Fitting a minibinder to a BFN domain-containing protein

How does a helical protein grip a surface made of strands and loops, where oily side chains lie among arginines and exposed backbone groups? Nonpolar surface favors burial, while charged and polar groups need partners if they give up water. That is the problem posed by this site on a BFN domain-containing protein from Actinoalloteichus. All structures and binding outcomes here are computed, not measured.

Target sequence: MIYHDVSFAVPISATLVGPRDRRQPVIVTIDRTQGRVLLQLGGRTARGLAALEPQQAEVLCRVLRAPRALSRLLPALGPGLAIRVLWVRTSADAVELSLSGRGALTDVWRLERAPARELADSVQKGVRLLCTPVGATCP

Starting binder, 79 residues: DNDNEVIDDAESLYKQYRGKKNAPEFLDVLIDFLEDFLAEKEAEAAGGGSSSDQEEVIKRLKKLLKKLKKRLKKVEKKQ

A model of the two together, with the target as the first chain:
Amino acid sequence: MIYHDVSFAVPISATLVGPRDRRQPVIVTIDRTQGRVLLQLGGRTARGLAALEPQQAEVLCRVLRAPRALSRLLPALGPGLAIRVLWVRTSADAVELSLSGRGALTDVWRLERAPARELADSVQKGVRLLCTPVGATCP
Amino acid sequence: DNDNEVIDDAESLYKQYRGKKNAPEFLDVLIDFLEDFLAEKEAEAAGGGSSSDQEEVIKRLKKLLKKLKKRLKKVEKKQ
Repeated sequence: MIYHDVSFAVPISATLVGPRDRRQPVIVTIDRTQGRVLLQLGGRTARGLAALEPQQAEVLCRVLRAPRALSRLLPALGPGLAIRVLWVRTSADAVELSLSGRGALTDVWRLERAPARELADSVQKGVRLLCTPVGATCP
Repeated sequence: DNDNEVIDDAESLYKQYRGKKNAPEFLDVLIDFLEDFLAEKEAEAAGGGSSSDQEEVIKRLKKLLKKLKKRLKKVEKKQ
């Protein structure tokens, strides 16, 4: 079993895009053992998991904060180290996230600018916590 | 512009993984993504006025998909 620190968990409000838009969270956690920032699209489900290396999490933060339209395809891992890709794109007033890969949810989650900034802040905090030496105070 | 950055990212990921043991799994994931991405771009072109930029993105996507599918066939023959 993989041990990880779950004391850091931040739910960010997002919208599941569809005929009836539904509110669903994007949850940010970390895995200190593997050194990854974890995104879970659509709640605490393995199907929505994108585990990111710190460098890819930093790219995600830059896209989430971009003042102009920007789009990136990021490598990610799902459960059992299954290969996934995270597609993140911005428009004038929103950011959209989706996953591809075996077992992944294929829906699109939209965040308006304020939730997108909250997500960027949370992901950045996750990266900083991963870079903090053992023995530092945990929040 | 943004579309070309996604294709650039996909090509970079392909180059990063093409010699690795998990290349077939990775190629499957990329192909699935790019097929959905292409379908989205084709639907956009059909539903509104097309532009030369969008037509070039679609052409580039079809070329990349053909390359990846050809590579996947080669990798699967090697087991």

The binder presents its first two helices to the site. Each candidate makes substitutions in the working design, meaning the best binder so far, and is compared with it.

Candidate 1. Does glutamate in place of Asp9 reduce the binder's affinity for the target? Prediction: yes, affinity seems to fall sharply. Asp9, in the first helix, forms a salt bridge with target Arg72 and a hydrogen bond to the backbone of target Leu73. Glutamate keeps both, but binder Asn2 loses contact with target Ala69, Leu70 and Ser71. Perhaps the extra methylene can be accommodated only by shifting the helix. The starting binder remains the working design.

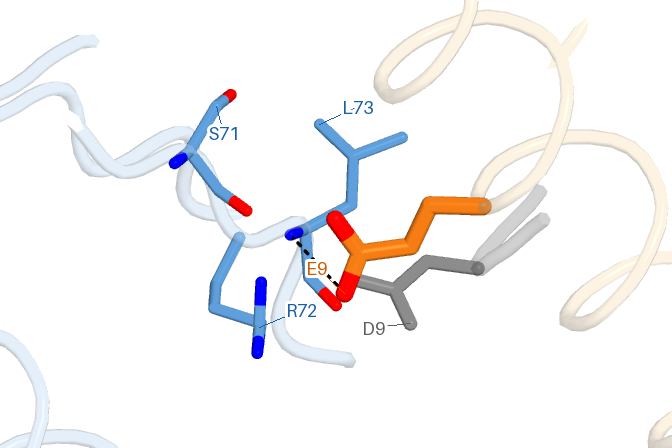
Glutamate in place of Asp9 near target Ser71, Arg72 and Leu73, with the old side chain gray, the new one orange and target residues blue. The close-ups each come from a single predicted structure, whose polar contacts are dashed; the description keeps to bonds found in a majority of the models.

Candidate 2. If we put glutamate in place of Ala10 and methionine in place of Leu30, does the binder hold the target any differently? Prediction: yes, it loses some hold. Both original residues only graze target Leu73. Glu10 now meets target Trp87, Met30 meets Val85 and Trp87, and the binder sits differently. The longer side chains may displace it, and the new contacts bring no predicted benefit. Neither is kept.

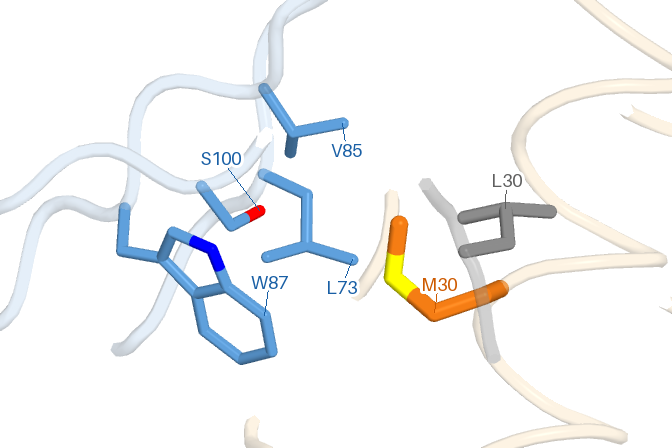
Methionine in place of Leu30, with target Leu73, Val85, Trp87 and Ser100.

Candidate 3. With tyrosine in place of Phe33 and leucine in place of Phe37, is this a poorer binder than the working design? Prediction: yes, far poorer. Both phenylalanines, in the second helix, lie against target Trp87, and Phe33 also covers Leu73, Val85 and Ser100. The variant cannot be placed reliably on the target. Adding a hydroxyl to a mostly oily patch could be costly, as could removing an aromatic ring, but the effects cannot be separated.

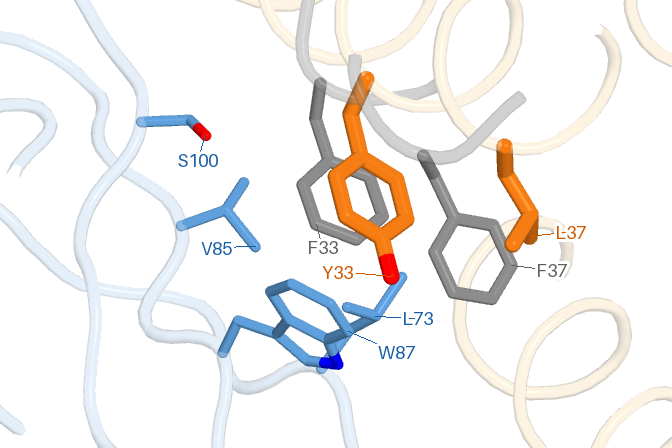
Tyrosine in place of Phe33 and leucine in place of Phe37, with target Leu73, Val85, Trp87 and Ser100.

Candidate 4. May I ask whether leucine in place of Val6, with tyrosine in place of Asp9, reduces the binder's hold? Prediction: yes, the hold is greatly reduced. Val6 rests against target Ser71 and Trp87, while Asp9 pairs with target Arg72. No dependable arrangement emerges for the variant. Tyrosine cannot supply a salt bridge and both replacements add bulk, so lost charge or crowding may be responsible.

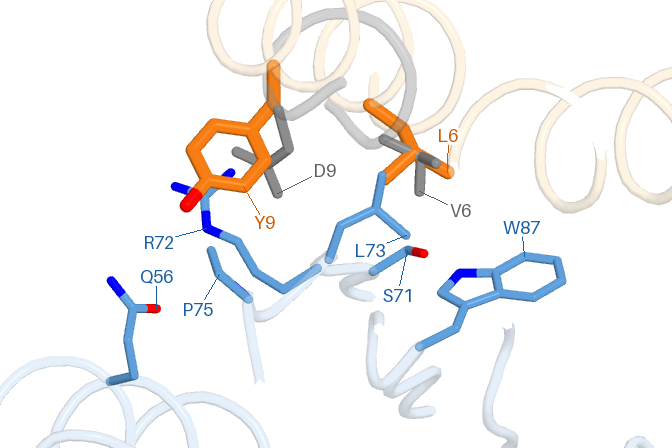
Leucine in place of Val6 and tyrosine in place of Asp9, with target residues including Ser71, Arg72, Leu73 and Trp87.

Candidate 5. Does isoleucine in place of Leu13 weaken or strengthen the association? Prediction: it strengthens it. Either residue, in the first helix, nestles against target Leu73 and Pro75, and binder Val6 actually loses its contact with target Trp87. The contacts therefore do not explain the gain, though branching nearer the backbone may give a better fit. The Ile13 variant becomes the working design.

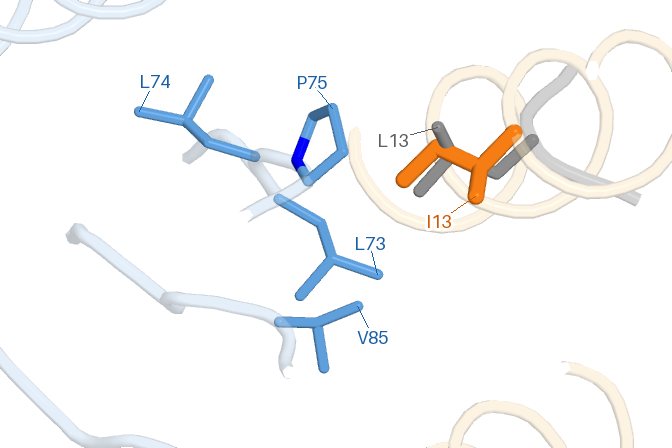
Isoleucine in place of Leu13, with target Leu73, Leu74, Pro75 and Val85.

Candidate 6. Does alanine in place of Phe37 lower affinity? Prediction: yes, it seems to drop steeply. The phenyl ring leans on target Trp87, whereas alanine makes no lasting contact. Farther along the helix, binder Glu25 and Val29 also let go of target Ile83. This single substitution suggests that the aromatic contact helps seat the whole second helix. Phe37 stays.

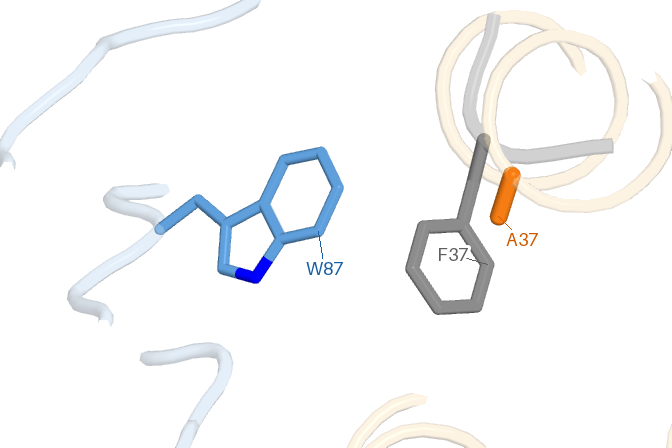
Alanine in place of Phe37, with target Trp87.

Candidate 7. With tyrosine in place of Phe33 and lysine in place of Glu40, does the hold change? Prediction: yes, the binder loses much of it. Tyr33 gains a hydrogen bond to target Trp87 but leaves Val85. Lys40 gives up glutamate's salt bridge to target Arg89, whose positive charge it shares. Binder Phe37 also parts from target Trp87, and Val29 from Ile83 and Arg84. The new bond apparently cannot offset these losses.

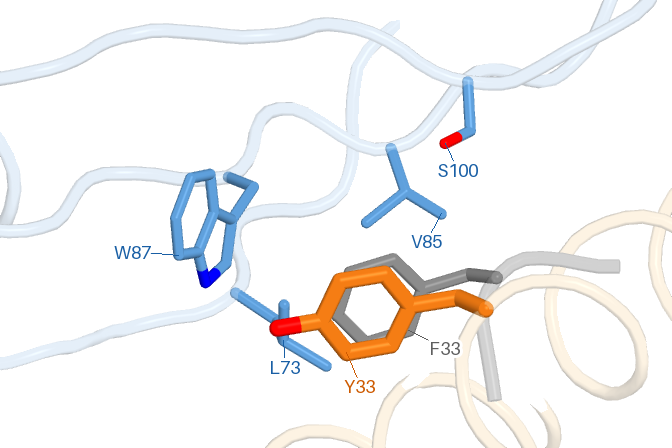
Tyrosine in place of Phe33, with target Leu73, Val85, Trp87 and Ser100.

Candidate 8. Does glutamate in place of Lys74 make a poorer binder? Prediction: no, a roughly equivalent one. This position is in the third helix, and neither side chain engages the target consistently, which probably explains why reversing its charge matters so little. A salt bridge appears between binder Glu5 and target Arg72, without a clear predicted gain. The working design keeps Lys74.

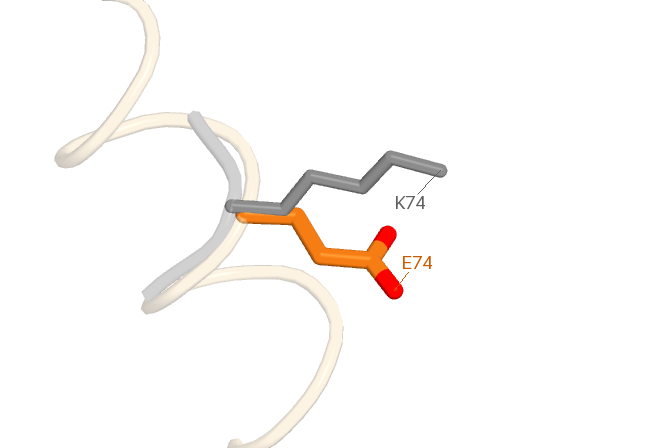
Glutamate in place of Lys74, with no target residue near enough to draw.

Candidate 9. Might valine in place of Glu25, with phenylalanine in place of Val29, reduce the hold? Prediction: yes, severely. Glu25 hydrogen-bonds to the backbone of target Ile83, which a valine side chain cannot do, and Val25 falls out of contact. Val29 fits against target Ile83, Arg84, Val85 and Gly101, but Phe29 reaches only Gly101 and Arg102. The ring may be too large to settle beside the strand, though either substitution could account for the result.

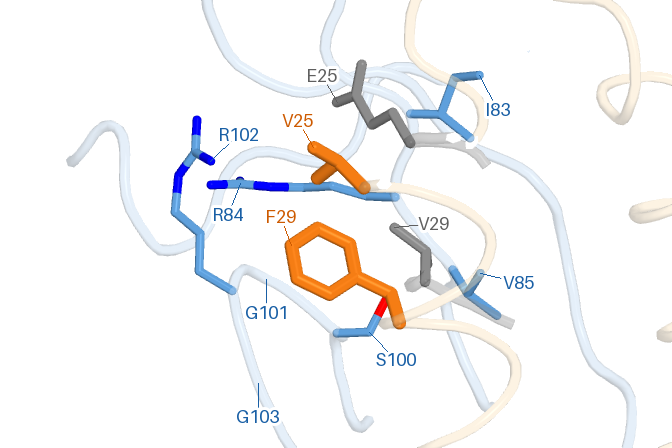
Valine in place of Glu25 and phenylalanine in place of Val29, with target residues including Ile83, Val85, Gly101 and Arg102.

Candidate 10. Does glutamate in place of Asp9, with methionine in place of Glu25, weaken or strengthen the association? Prediction: it weakens it greatly. The original acids hydrogen-bond to the target backbone at Leu73 and Ile83, respectively. The variant has no trustworthy placement, so its contacts cannot be read. Glu9 alone already carries a large predicted cost in candidate 1, leaving methionine's contribution unknown.

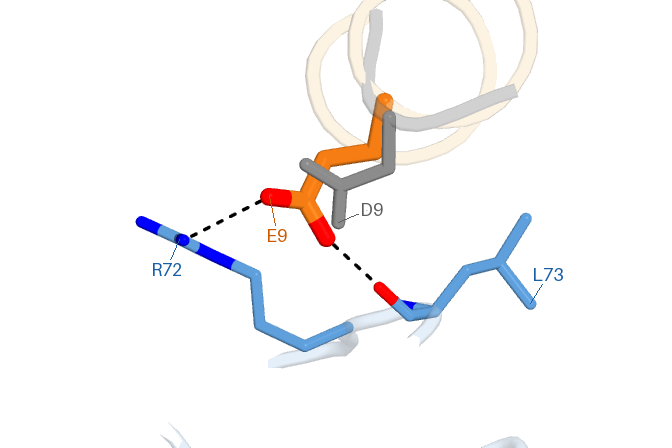
Glutamate in place of Asp9, with target Arg72 and Leu73.

Candidate 11. Do isoleucine in place of Val29 and tyrosine in place of Phe33 reduce affinity? Prediction: yes, it seems to decrease a great deal. Tyr33 retains the ring's partners and adds hydrogen bonds to target Ser98 and Ser100. Ile29, however, trades target Ile83 and Arg84 for Ser100, and binder Glu25 loses its bond to target Ile83. The slightly larger pair seems to draw the helix away from that part of the strand.

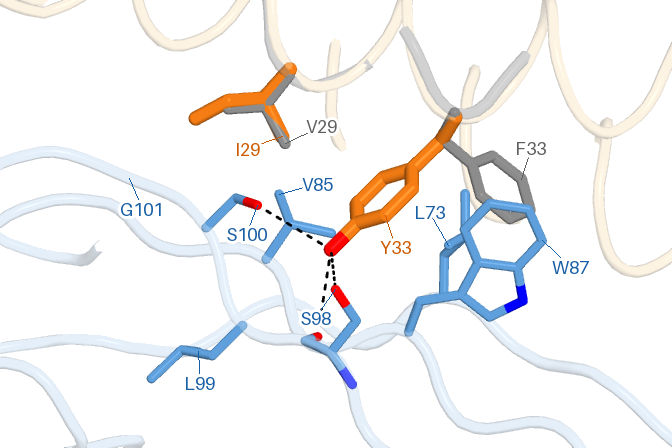
Isoleucine in place of Val29 and tyrosine in place of Phe33, with the old binder overlaid on the new pose and target residues including Val85, Trp87, Ser98 and Ser100.

Candidate 12. If we put phenylalanine in place of Ile13 and threonine in place of Phe33, is the hold any different? Prediction: yes, it is far looser. Phe13 extends its reach to target Leu74 and Val85. Thr33 keeps target Leu73 and hydrogen-bonds to Ser100, but abandons Val85 and Trp87. A ring added on the first helix apparently does not replace the one removed from the second.

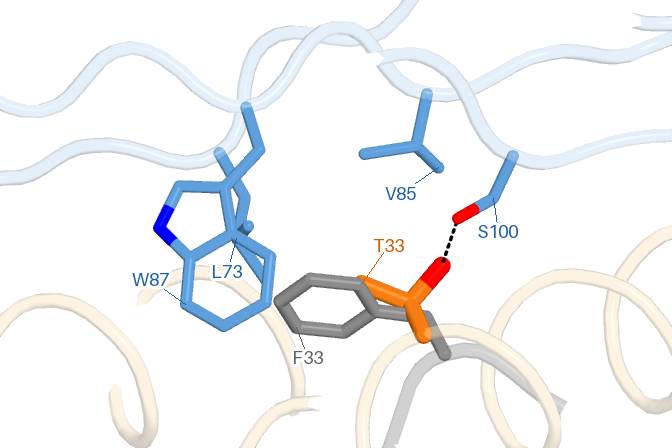
Threonine in place of Phe33, with target Leu73, Val85, Trp87 and Ser100.

Candidate 13. Is the variant with leucine in place of Glu25 and isoleucine in place of Phe26 a poorer binder? Prediction: yes, a poorer one. Ile26 still lies against target Ile83, as phenylalanine does. Leu25 merely brushes that residue and cannot hydrogen-bond to its backbone. The missing bond is a plausible cause, although the smaller side chain at position 26 may contribute.

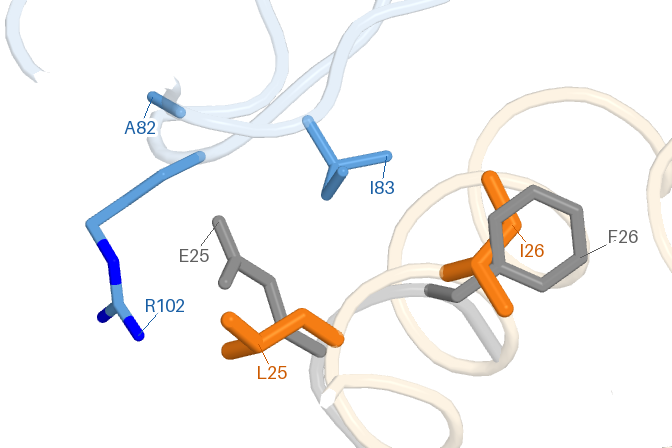
Leucine in place of Glu25 and isoleucine in place of Phe26, with target Ala82, Ile83 and Arg102.

Candidate 14. Would phenylalanine in place of Ile13, with isoleucine in place of Phe33, lessen the hold? Prediction: yes, very much. Phe13 adds contact with target Leu74, and Ile33 keeps target Leu73, Val85 and Trp87 while adding Ser100. Binder Val29, though, slips off target Ile83 and Arg84. Both positions remain hydrophobic, so shape at one or both probably matters as well as oiliness.

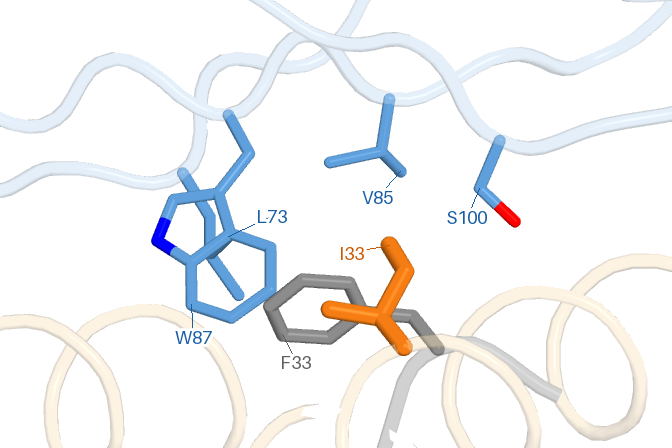
Isoleucine in place of Phe33, with target Leu73, Val85, Trp87 and Ser100.

Candidate 15. Do tyrosine in place of Ile13 and glutamate in place of Phe33 weaken or strengthen the association? Prediction: they weaken it substantially. Tyr13 gains a hydrogen bond to the backbone of target Leu73. Glu33 bonds to target Trp87 and Ser100 but leaves Leu73 and Val85. Removing water from a carboxylate beside this oily patch likely costs more than the bonds return, though tyrosine's role is unresolved.

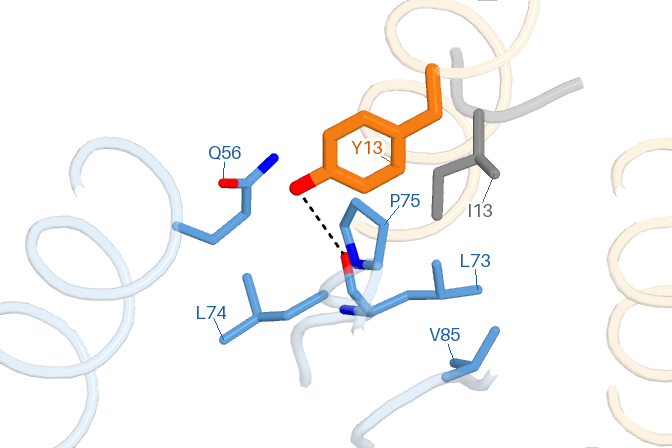
Tyrosine in place of Ile13, with target Gln56, Leu73, Leu74, Pro75 and Val85.

Candidate 16. Does affinity fall with alanine in place of Phe33 and leucine in place of Glu40? Prediction: yes, it seems to fall a long way. Ala33 loses the ring's broad coverage and only skims target Trp87 and Ser100. Leu40 cannot form the salt bridge to target Arg89. Binder Glu25 and Val29 again release target Ile83, suggesting that the second helix has lost its seating.

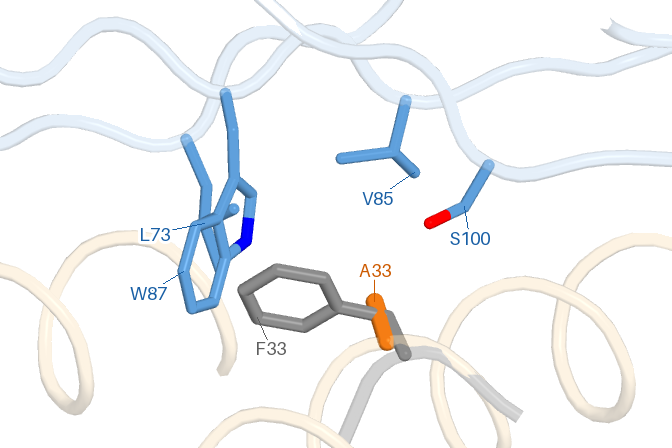
Alanine in place of Phe33, with target Leu73, Val85, Trp87 and Ser100.

Candidate 17. With glycine in place of Ala10, does the binder hold on any differently? Prediction: yes, much less firmly. Either residue makes only glancing contact with target Leu73, yet binder Glu25 and Val29, on the other helix, lose target Ile83. Local contacts offer little explanation. Glycine tends to destabilize helices, and the missing methyl group may also alter how the two helices fit together. Ala10 stays.

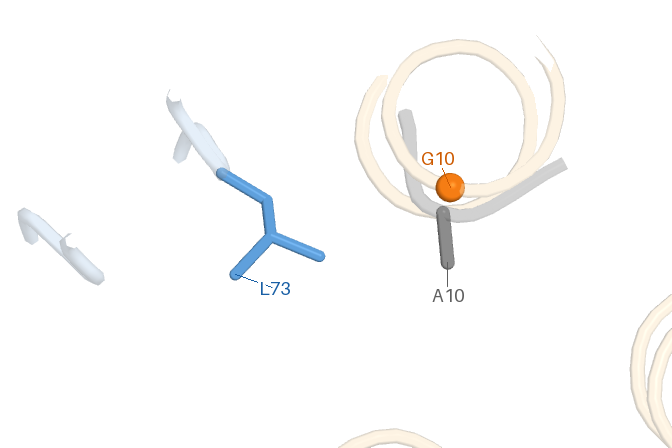
Glycine in place of Ala10, with target Leu73.

Candidate 18. Does alanine in place of Val29 give a poorer binder? Prediction: yes, a poorer one. Valine's close fit against target Ile83, Arg84, Val85 and Gly101 gives way to faint contacts, and binder Glu25 loses its hydrogen bond to target Ile83. Alanine seems too small to fill the space. Since larger residues here also lose Ile83 in their paired substitutions, valine may be about the size this spot accepts.

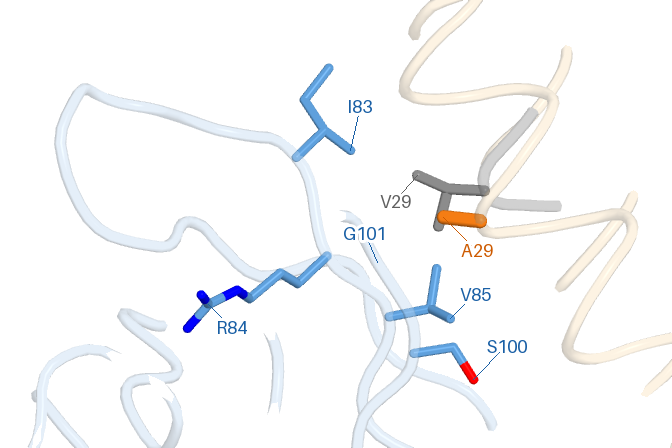
Alanine in place of Val29, with target Ile83, Arg84, Val85, Ser100 and Gly101.

Candidate 19. May I ask whether proline in place of Asn2, with glutamine in place of Glu5, reduces the hold? Prediction: no, the hold becomes firmer. Asn2 touches target Ala69, Leu70 and Ser71, whereas Pro2 touches only Ala69. Gln5 rests against target Arg72, which Glu5 only grazes, and binder Glu40 loses its salt bridge to target Arg89. Proline may steady the start of the helix, or glutamine may fit better; neither is tested alone. Both enter the working design.

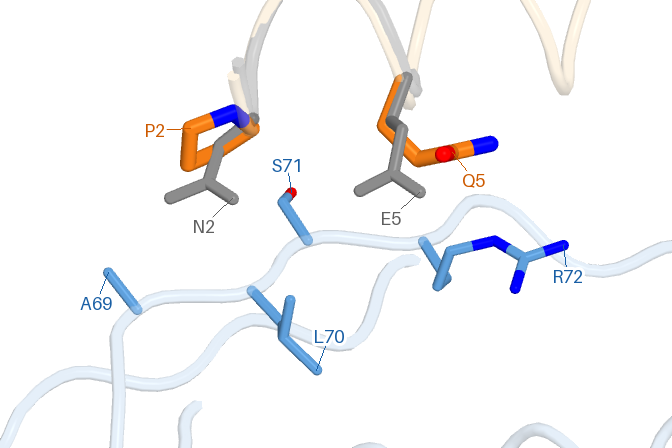
Proline in place of Asn2 and glutamine in place of Glu5, with target Ala69, Leu70, Ser71 and Arg72.

This candidate is the best overall, carrying Pro2, Gln5 and Ile13. It is predicted to bind far better than the starting binder, and its interface is modelled with confidence.

Final sequence: DPDNQVIDDAESIYKQYRGKKNAPEFLDVLIDFLEDFLAEKEAEAAGGGSSSDQEEVIKRLKKLLKKLKKRLKKVEKKQ

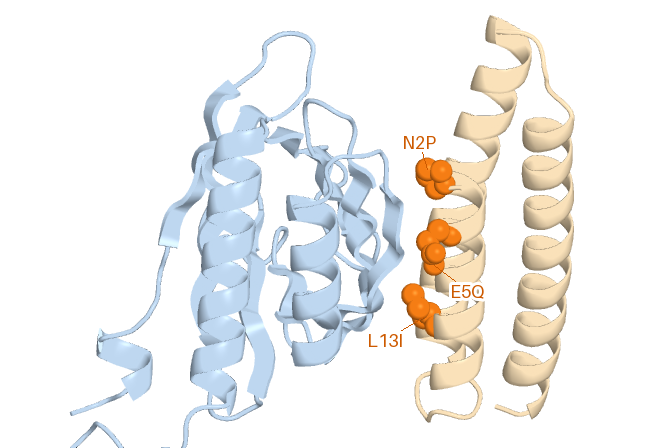
The final complex, with the target pale blue, the binder pale orange and side chains that differ from the start as orange spheres.

What does this target want from a binder? The predictions favor a closely fitted nonpolar center: Phe33 over target Leu73, Val85 and Trp87, Phe37 against target Trp87, compact Val29 beside target Ile83 through Val85, and Ile13 against target Leu73 and Pro75. Binder Phe26 adds cover for target Ile83. Every candidate replacing Phe33 has far lower predicted affinity, although each also carries another substitution.

Around that center, the predictions favor acids of suitable reach. Short Asp9 engages target Arg72 and the Leu73 backbone, while Glu25 engages the target's Ile83 backbone and, in the final design, Arg102. They also favor Pro2 and Gln5 as a pair, and alanine at binder position 10. The Glu40 salt bridge appears dispensable.

The computed results argue against lengthening Asp9, cutting Phe37 or Val29 down to alanine, and putting glycine at position 10. Less conclusively, they discourage polar groups at position 33, extra bulk at positions 13 and 29, and nonpolar residues at position 25. Added contacts or hydrogen bonds often accompany weaker predicted binding here, so judge a substitution by how both helices sit afterward.